# Substitutions in a minibinder against a bacterial multi-ubiquitin domain-containing protein

Target, a multi-ubiquitin domain-containing protein: MNQVDSQSAAAQQVPPAAKPDKHVVTVTVDGQAKEVARGNHLVSEFKASVGVPADYELDQVVDGEFKPLADDATLHIKGGEVFVSHVRRGGSS

Starting minibinder: SSEERRRKRKHMRLLQEFALELREIEEKNEVNIRDLSVKLKGNDITIRFKLESPDDDIKKLRRAEDEIYEAFIRFVERFKSQ

All structures and outcomes here are computed predictions, not laboratory measurements.

## The first helix and the neighbouring strands

Step 1, L36Q/P54K, alters two binder loops. L36 rests against the target's F66 and pairs with its backbone, while P54 touches the target's R89. Predicted affinity decreases, and the variant cannot be placed reliably. Either polar replacement may sacrifice useful packing.

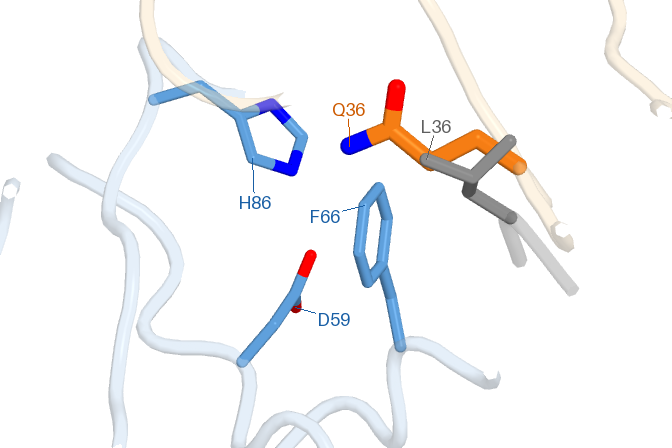
L36Q near target D59, F66 and H86, with the old side chain gray, the new one orange and target residues blue. Dashes in these pictures mark polar contacts in a single prediction; the text follows the consensus of the predictions, so the two can differ.

Step 2 is M12T/R34I. Helical M12 contacts target V61 and V82; R34, on the first strand, lies against the like-charged target R88. Again predicted affinity decreases, leaving the binding mode uncertain. Threonine may be too short to reach the valines.

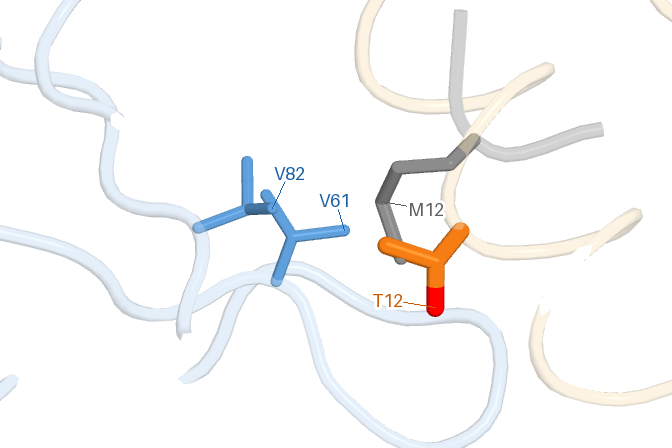
M12T with target V61 and V82.

In step 3, E26I/I33E replaces a helical glutamate that hydrogen-bonds to target H86 and a strand isoleucine that grazes it. The result is a decrease in predicted affinity, without a dependable complex. Isoleucine cannot supply that hydrogen bond, and the added charge at 33 may also be costly.

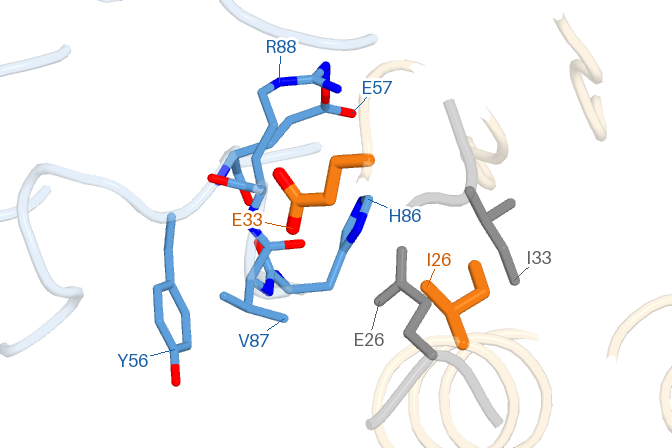
E26I/I33E, overlaid on the earlier pose, near target Y56, E57, H86, V87 and R88.

Step 4, E26Q/R34L, neutralizes the binder residues facing target H86 and R88. Predicted affinity decreases and the docking becomes doubtful. Glutamine can still form hydrogen bonds, so the charge at 26 may matter, although R34L could equally be responsible.

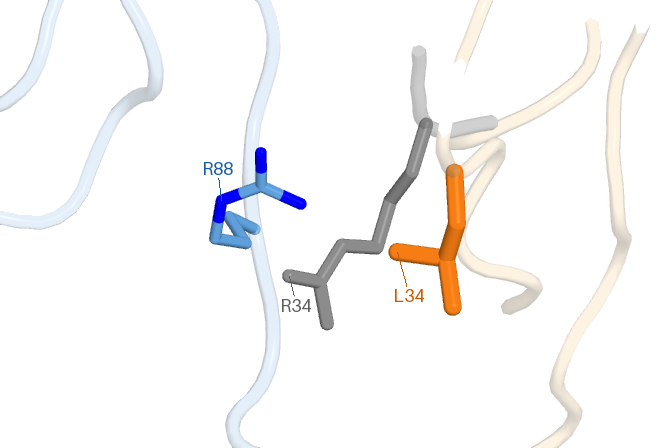
R34L, overlaid on the earlier pose, beside target R88.

Step 5, L36Y/V38S, changes the residues whose backbones pair with target F66 and G64. Predicted affinity is essentially unchanged, so the starting design remains the incumbent, the best so far. Y36 packs on F66 without the backbone bond, S38 still pairs with G64, and binder M12 leaves target V82. Serine is plausibly tolerated because the bond at 38 uses the main chain.

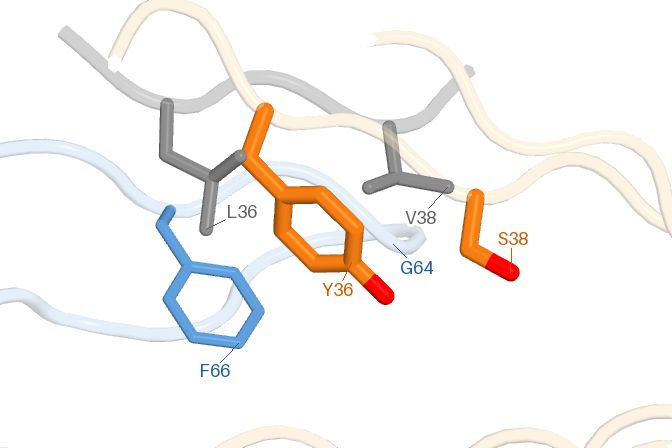
L36Y/V38S with target G64 and F66.

Step 6 introduces M12K/L15K in the helix, where M12 covers target V61 and V82, and L15 brushes target V61, G64 and F66. Predicted affinity decreases, with no trustworthy placement. Two charges probably suit this nonpolar patch poorly.

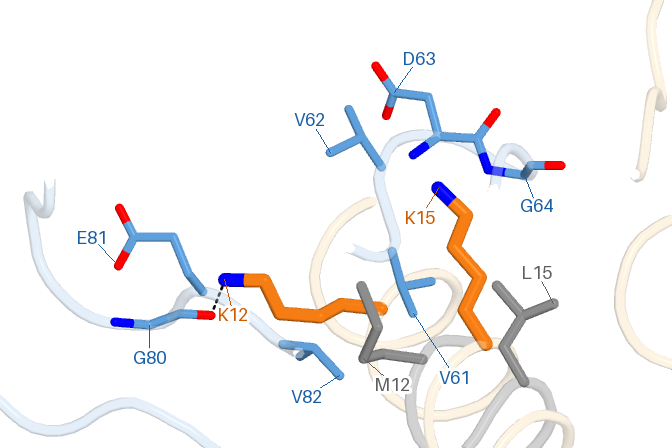
M12K/L15K near target V61, D63, G64 and V82.

Farther along the helix, step 7 makes R23Q/E26D. R23 forms a salt bridge with target D30, and E26 bonds to target H86. A decrease in predicted affinity follows, and the complex is poorly defined. Glutamine lacks the charge for the bridge, while aspartate may fall short of the histidine.

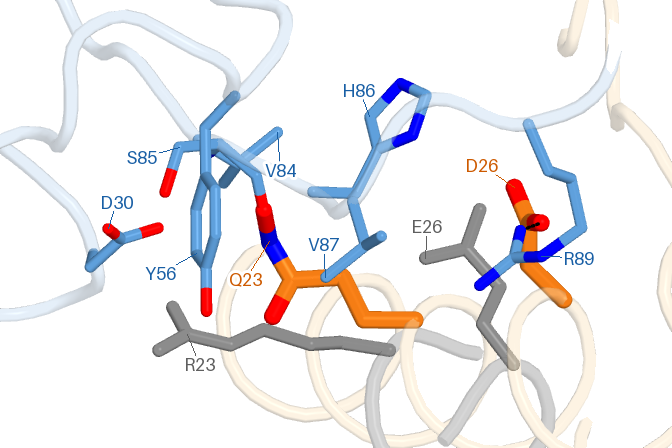
R23Q/E26D near target D30, Y56, S85 and H86.

Step 8, A19V/R34E, enlarges a helical alanine lying against target F66 and V84 and reverses the charge beside target R88. Predicted affinity decreases, and no reliable arrangement emerges. Glutamate should complement R88, so crowding by valine is a possible but untested explanation.

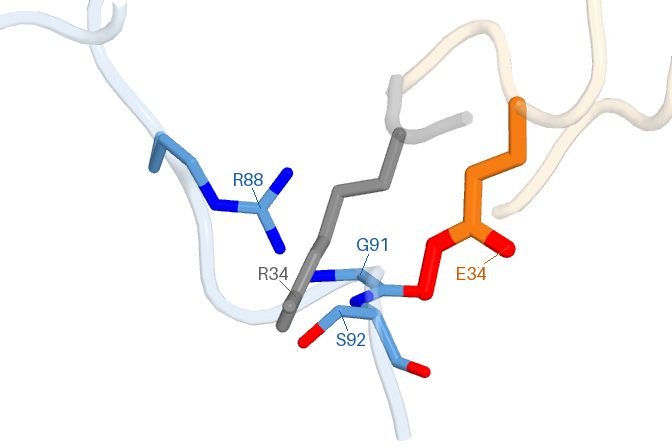
R34E with target R88, G91 and S92.

## The strand edge and its adjoining loop

Step 9 is L36A alone, at the loop residue that packs and pairs with target F66. Predicted affinity increases, and the variant becomes the incumbent. Alanine keeps both interactions. Binder F18 and L22 now reach F66 and L20 reaches target V84, although binder K39 loses its salt bridge to target E65. The smaller side chain may let the helix settle closer.

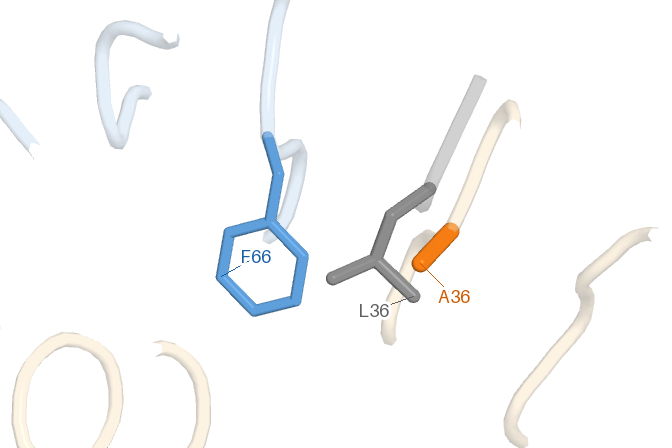
L36A against target F66.

Step 10 adds H11F/I33V. Helical H11 has no persistent target contact, and I33 only skims target H86 and R88. Predicted affinity increases sharply, and both substitutions are carried forward. F11 still has no lasting partner, but the V33 backbone bonds to R88. Binder N32 packs on R88, and binder S37 and K39 engage target E65, while M12, F18 and A19 lose some packing. Better seating of the strands may explain the gain, but neither substitution can be credited alone.

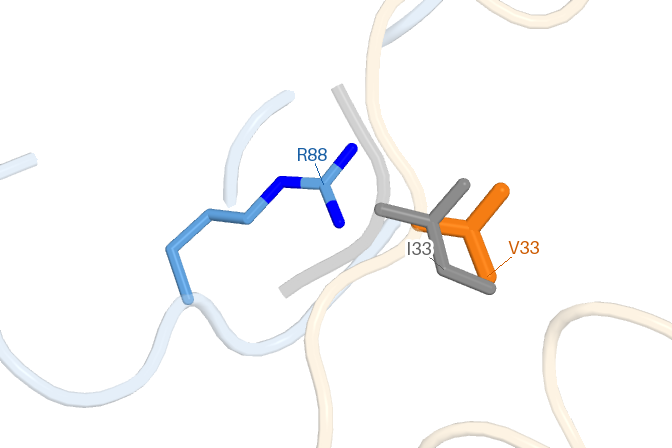
I33V beside target R88.

In step 11, R34Y/V38R removes an arginine that now bridges to target E57 while lying against R88, and a valine paired with target G64. Predicted affinity decreases steeply, and the placement is unreliable. A bulky arginine at 38 may obstruct the backbone pairing, with the lost bridge possibly contributing.

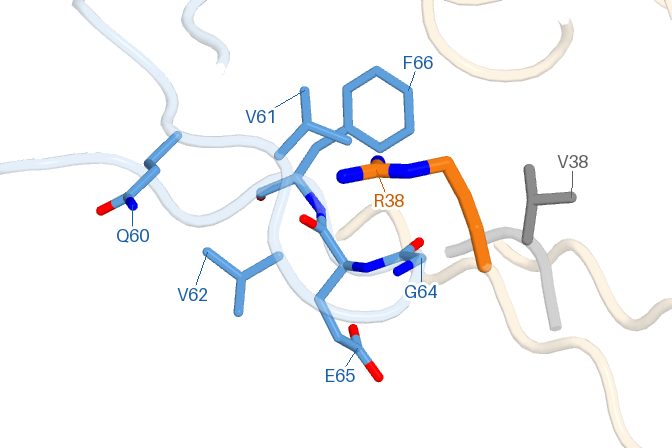
V38R, overlaid on the earlier pose, near target V61, G64, E65 and F66.

## The polar contacts around D30 and E65

Step 12 is R23D/P54R. Binder R23 bonds to target D30 and S85, and P54 lies against target R89 and G90. There is a large decrease in predicted affinity, with no convincing complex. Each substitution puts a charge near a like charge, so repulsion is plausible.

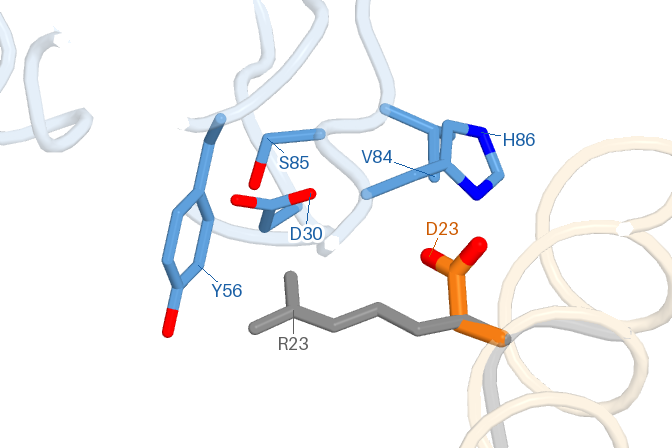
R23D, overlaid on the earlier pose, near target D30, S85 and H86.

Step 13, R23S/P54T, puts small neutral residues at the same sites, facing target D30 and R89. Predicted affinity again decreases greatly. S23 touches target H86 and bonds to the V87 backbone but gives up D30, while T54 hardly reaches R89 and G90. Binder L15 and L22 lose packing, and E26 loses a bridge to target R88. Repulsion thus seems an incomplete explanation: the original arginine, proline or both probably contribute directly.

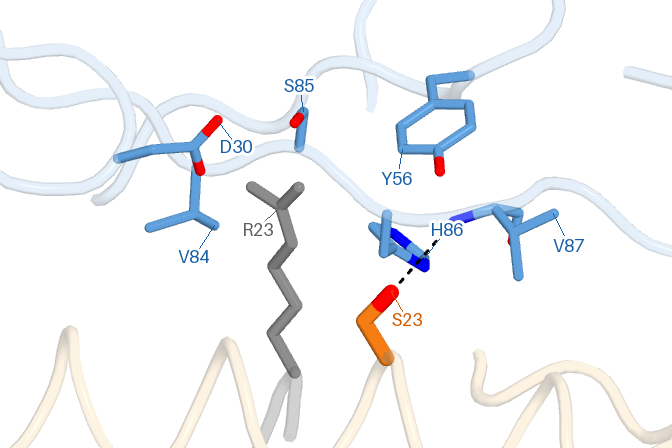
R23S near target D30, S85, H86 and V87.

Step 14, L20N/S37L, replaces a helical leucine resting on target D30 and a second-strand serine hydrogen-bonded to target E65. The decrease in predicted affinity is large. N20 only brushes D30 and G31, and L37 touches E65 without bonding. Binder R23 gains packing on D30, but the bridges from E26 and R34 to target R88 and E57 disappear. Both positions probably lose useful complementarity.

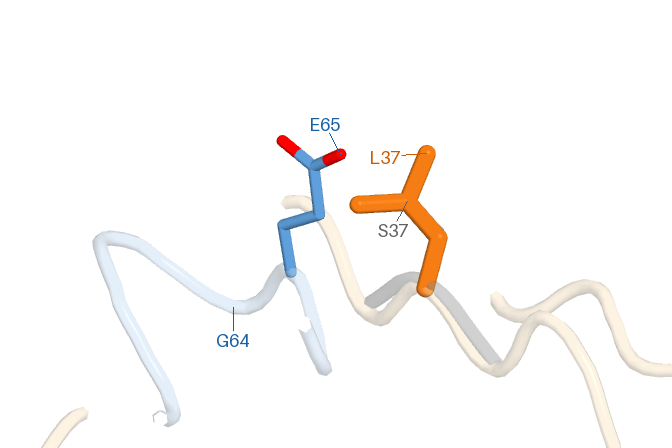
S37L with target G64 and E65.

## The helix face and the strands beside it

Step 15 makes Q16I/D44T. Helical Q16 packs on target V82, whereas D44, on the third strand, has no stable target contact. Predicted affinity increases, giving a new incumbent. I16 keeps the V82 contact, and T44 remains uninvolved. Binder M12 regains V82 and R23 packs on target H86, while L15, L22 and R34 lose contacts with target V61, F66 and E57, respectively. Isoleucine plausibly suits the valine better, although its effect is not isolated.

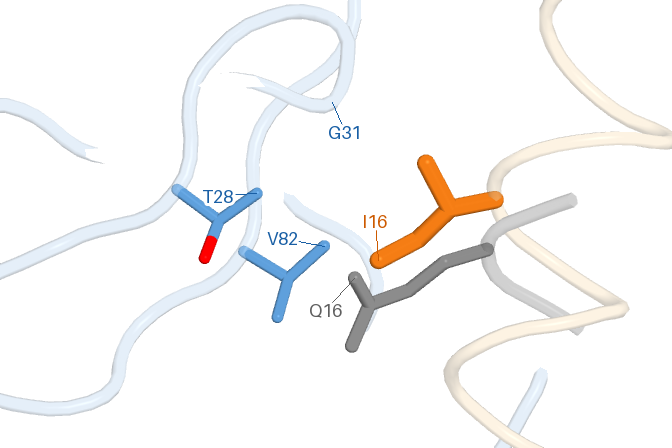
Q16I near target T28, G31 and V82.

Step 16 is L22M/R34D. Helical L22 now lacks a consistent partner, and R34 still adjoins target R88. With this pair predicted affinity increases, and both are retained. M22 lightly touches target F66, while D34 makes no lasting contact. Relief of repulsion is possible, but earlier pairs that removed R34 all lowered predicted affinity, so the accompanying substitutions or the background probably matter.

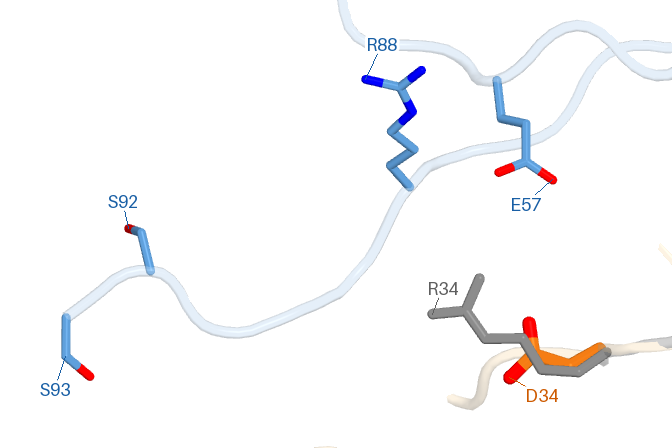
R34D near target E57, R88, S92 and S93.

In step 17, S37N/V38A alters the residues bonded to target E65 and G64. Predicted affinity decreases markedly. A38 preserves the backbone pairing, but N37 merely grazes target G64, E65 and F66, and binder K39 loses both its packing and its bridge to E65. As in step 14, serine appears to fit this site better than a larger residue.

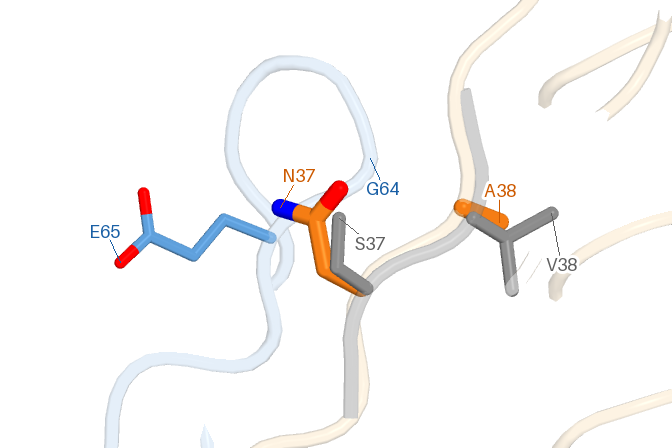
S37N/V38A with target G64 and E65, the old binder overlaid on the new pose.

Step 18, L15I/I16A, changes helix residues packed against target F66 and V82. A large decrease in predicted affinity results, and the binder shifts. I15 contacts target V61 and F66, and binder S37 packs on target E65, but A16 scarcely reaches V82. Lost bulk at 16 is a likely cause, though branching at 15 may contribute.

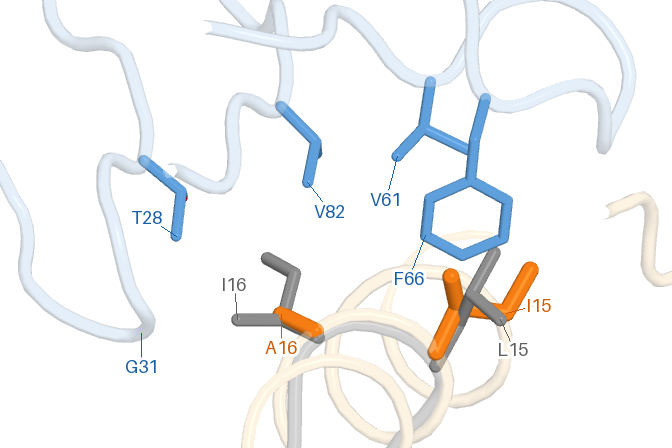
L15I/I16A near target T28, G31, V61, F66 and V82, the old binder overlaid on the new pose.

## What the target asks of a binder

The best design is the incumbent from step 16, carrying H11F/Q16I/L22M/I33V/R34D/L36A/D44T. Its interface is confidently modelled, and its predicted affinity is far above that of the start.

Final sequence: SSEERRRKRKFMRLLIEFALEMREIEEKNEVNVDDASVKLKGNTITIRFKLESPDDDIKKLRRAEDEIYEAFIRFVERFKSQ

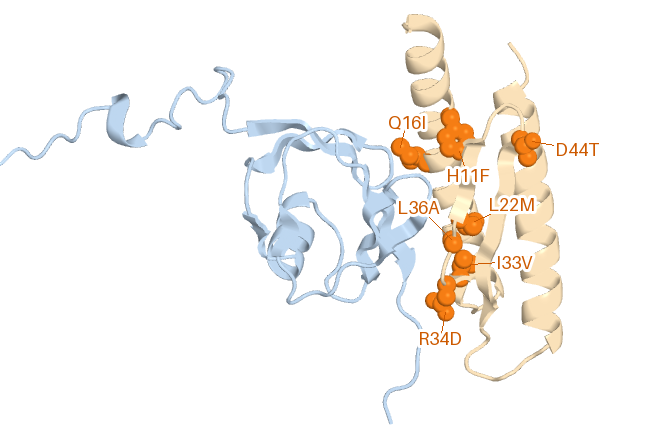
The final complex, target pale blue and binder pale orange, with side chains that differ from the start as orange spheres.

The predictions favor a nonpolar helix face, with binder M12, L15, I16 and a small A19 covering target V61, F66 and V82. Beside it, binder positions 36 and 38 pair with the backbones of target F66 and G64. Alanine at 36 is the only substitution shown to help by itself.

Polar contacts surround this patch. Binder R23 meets target D30 and S85, with L20 also resting on D30, and E26 meets target H86. Binder S37, K39 and R48 converge on target E65, while N32 and P54 lie against target R89.

Although the evidence comes from paired substitutions, the predictions argue against lysines on the nonpolar face, shortening 12 or 16, enlarging 19 or 37, arginine at 38, and replacing R23, E26 or P54.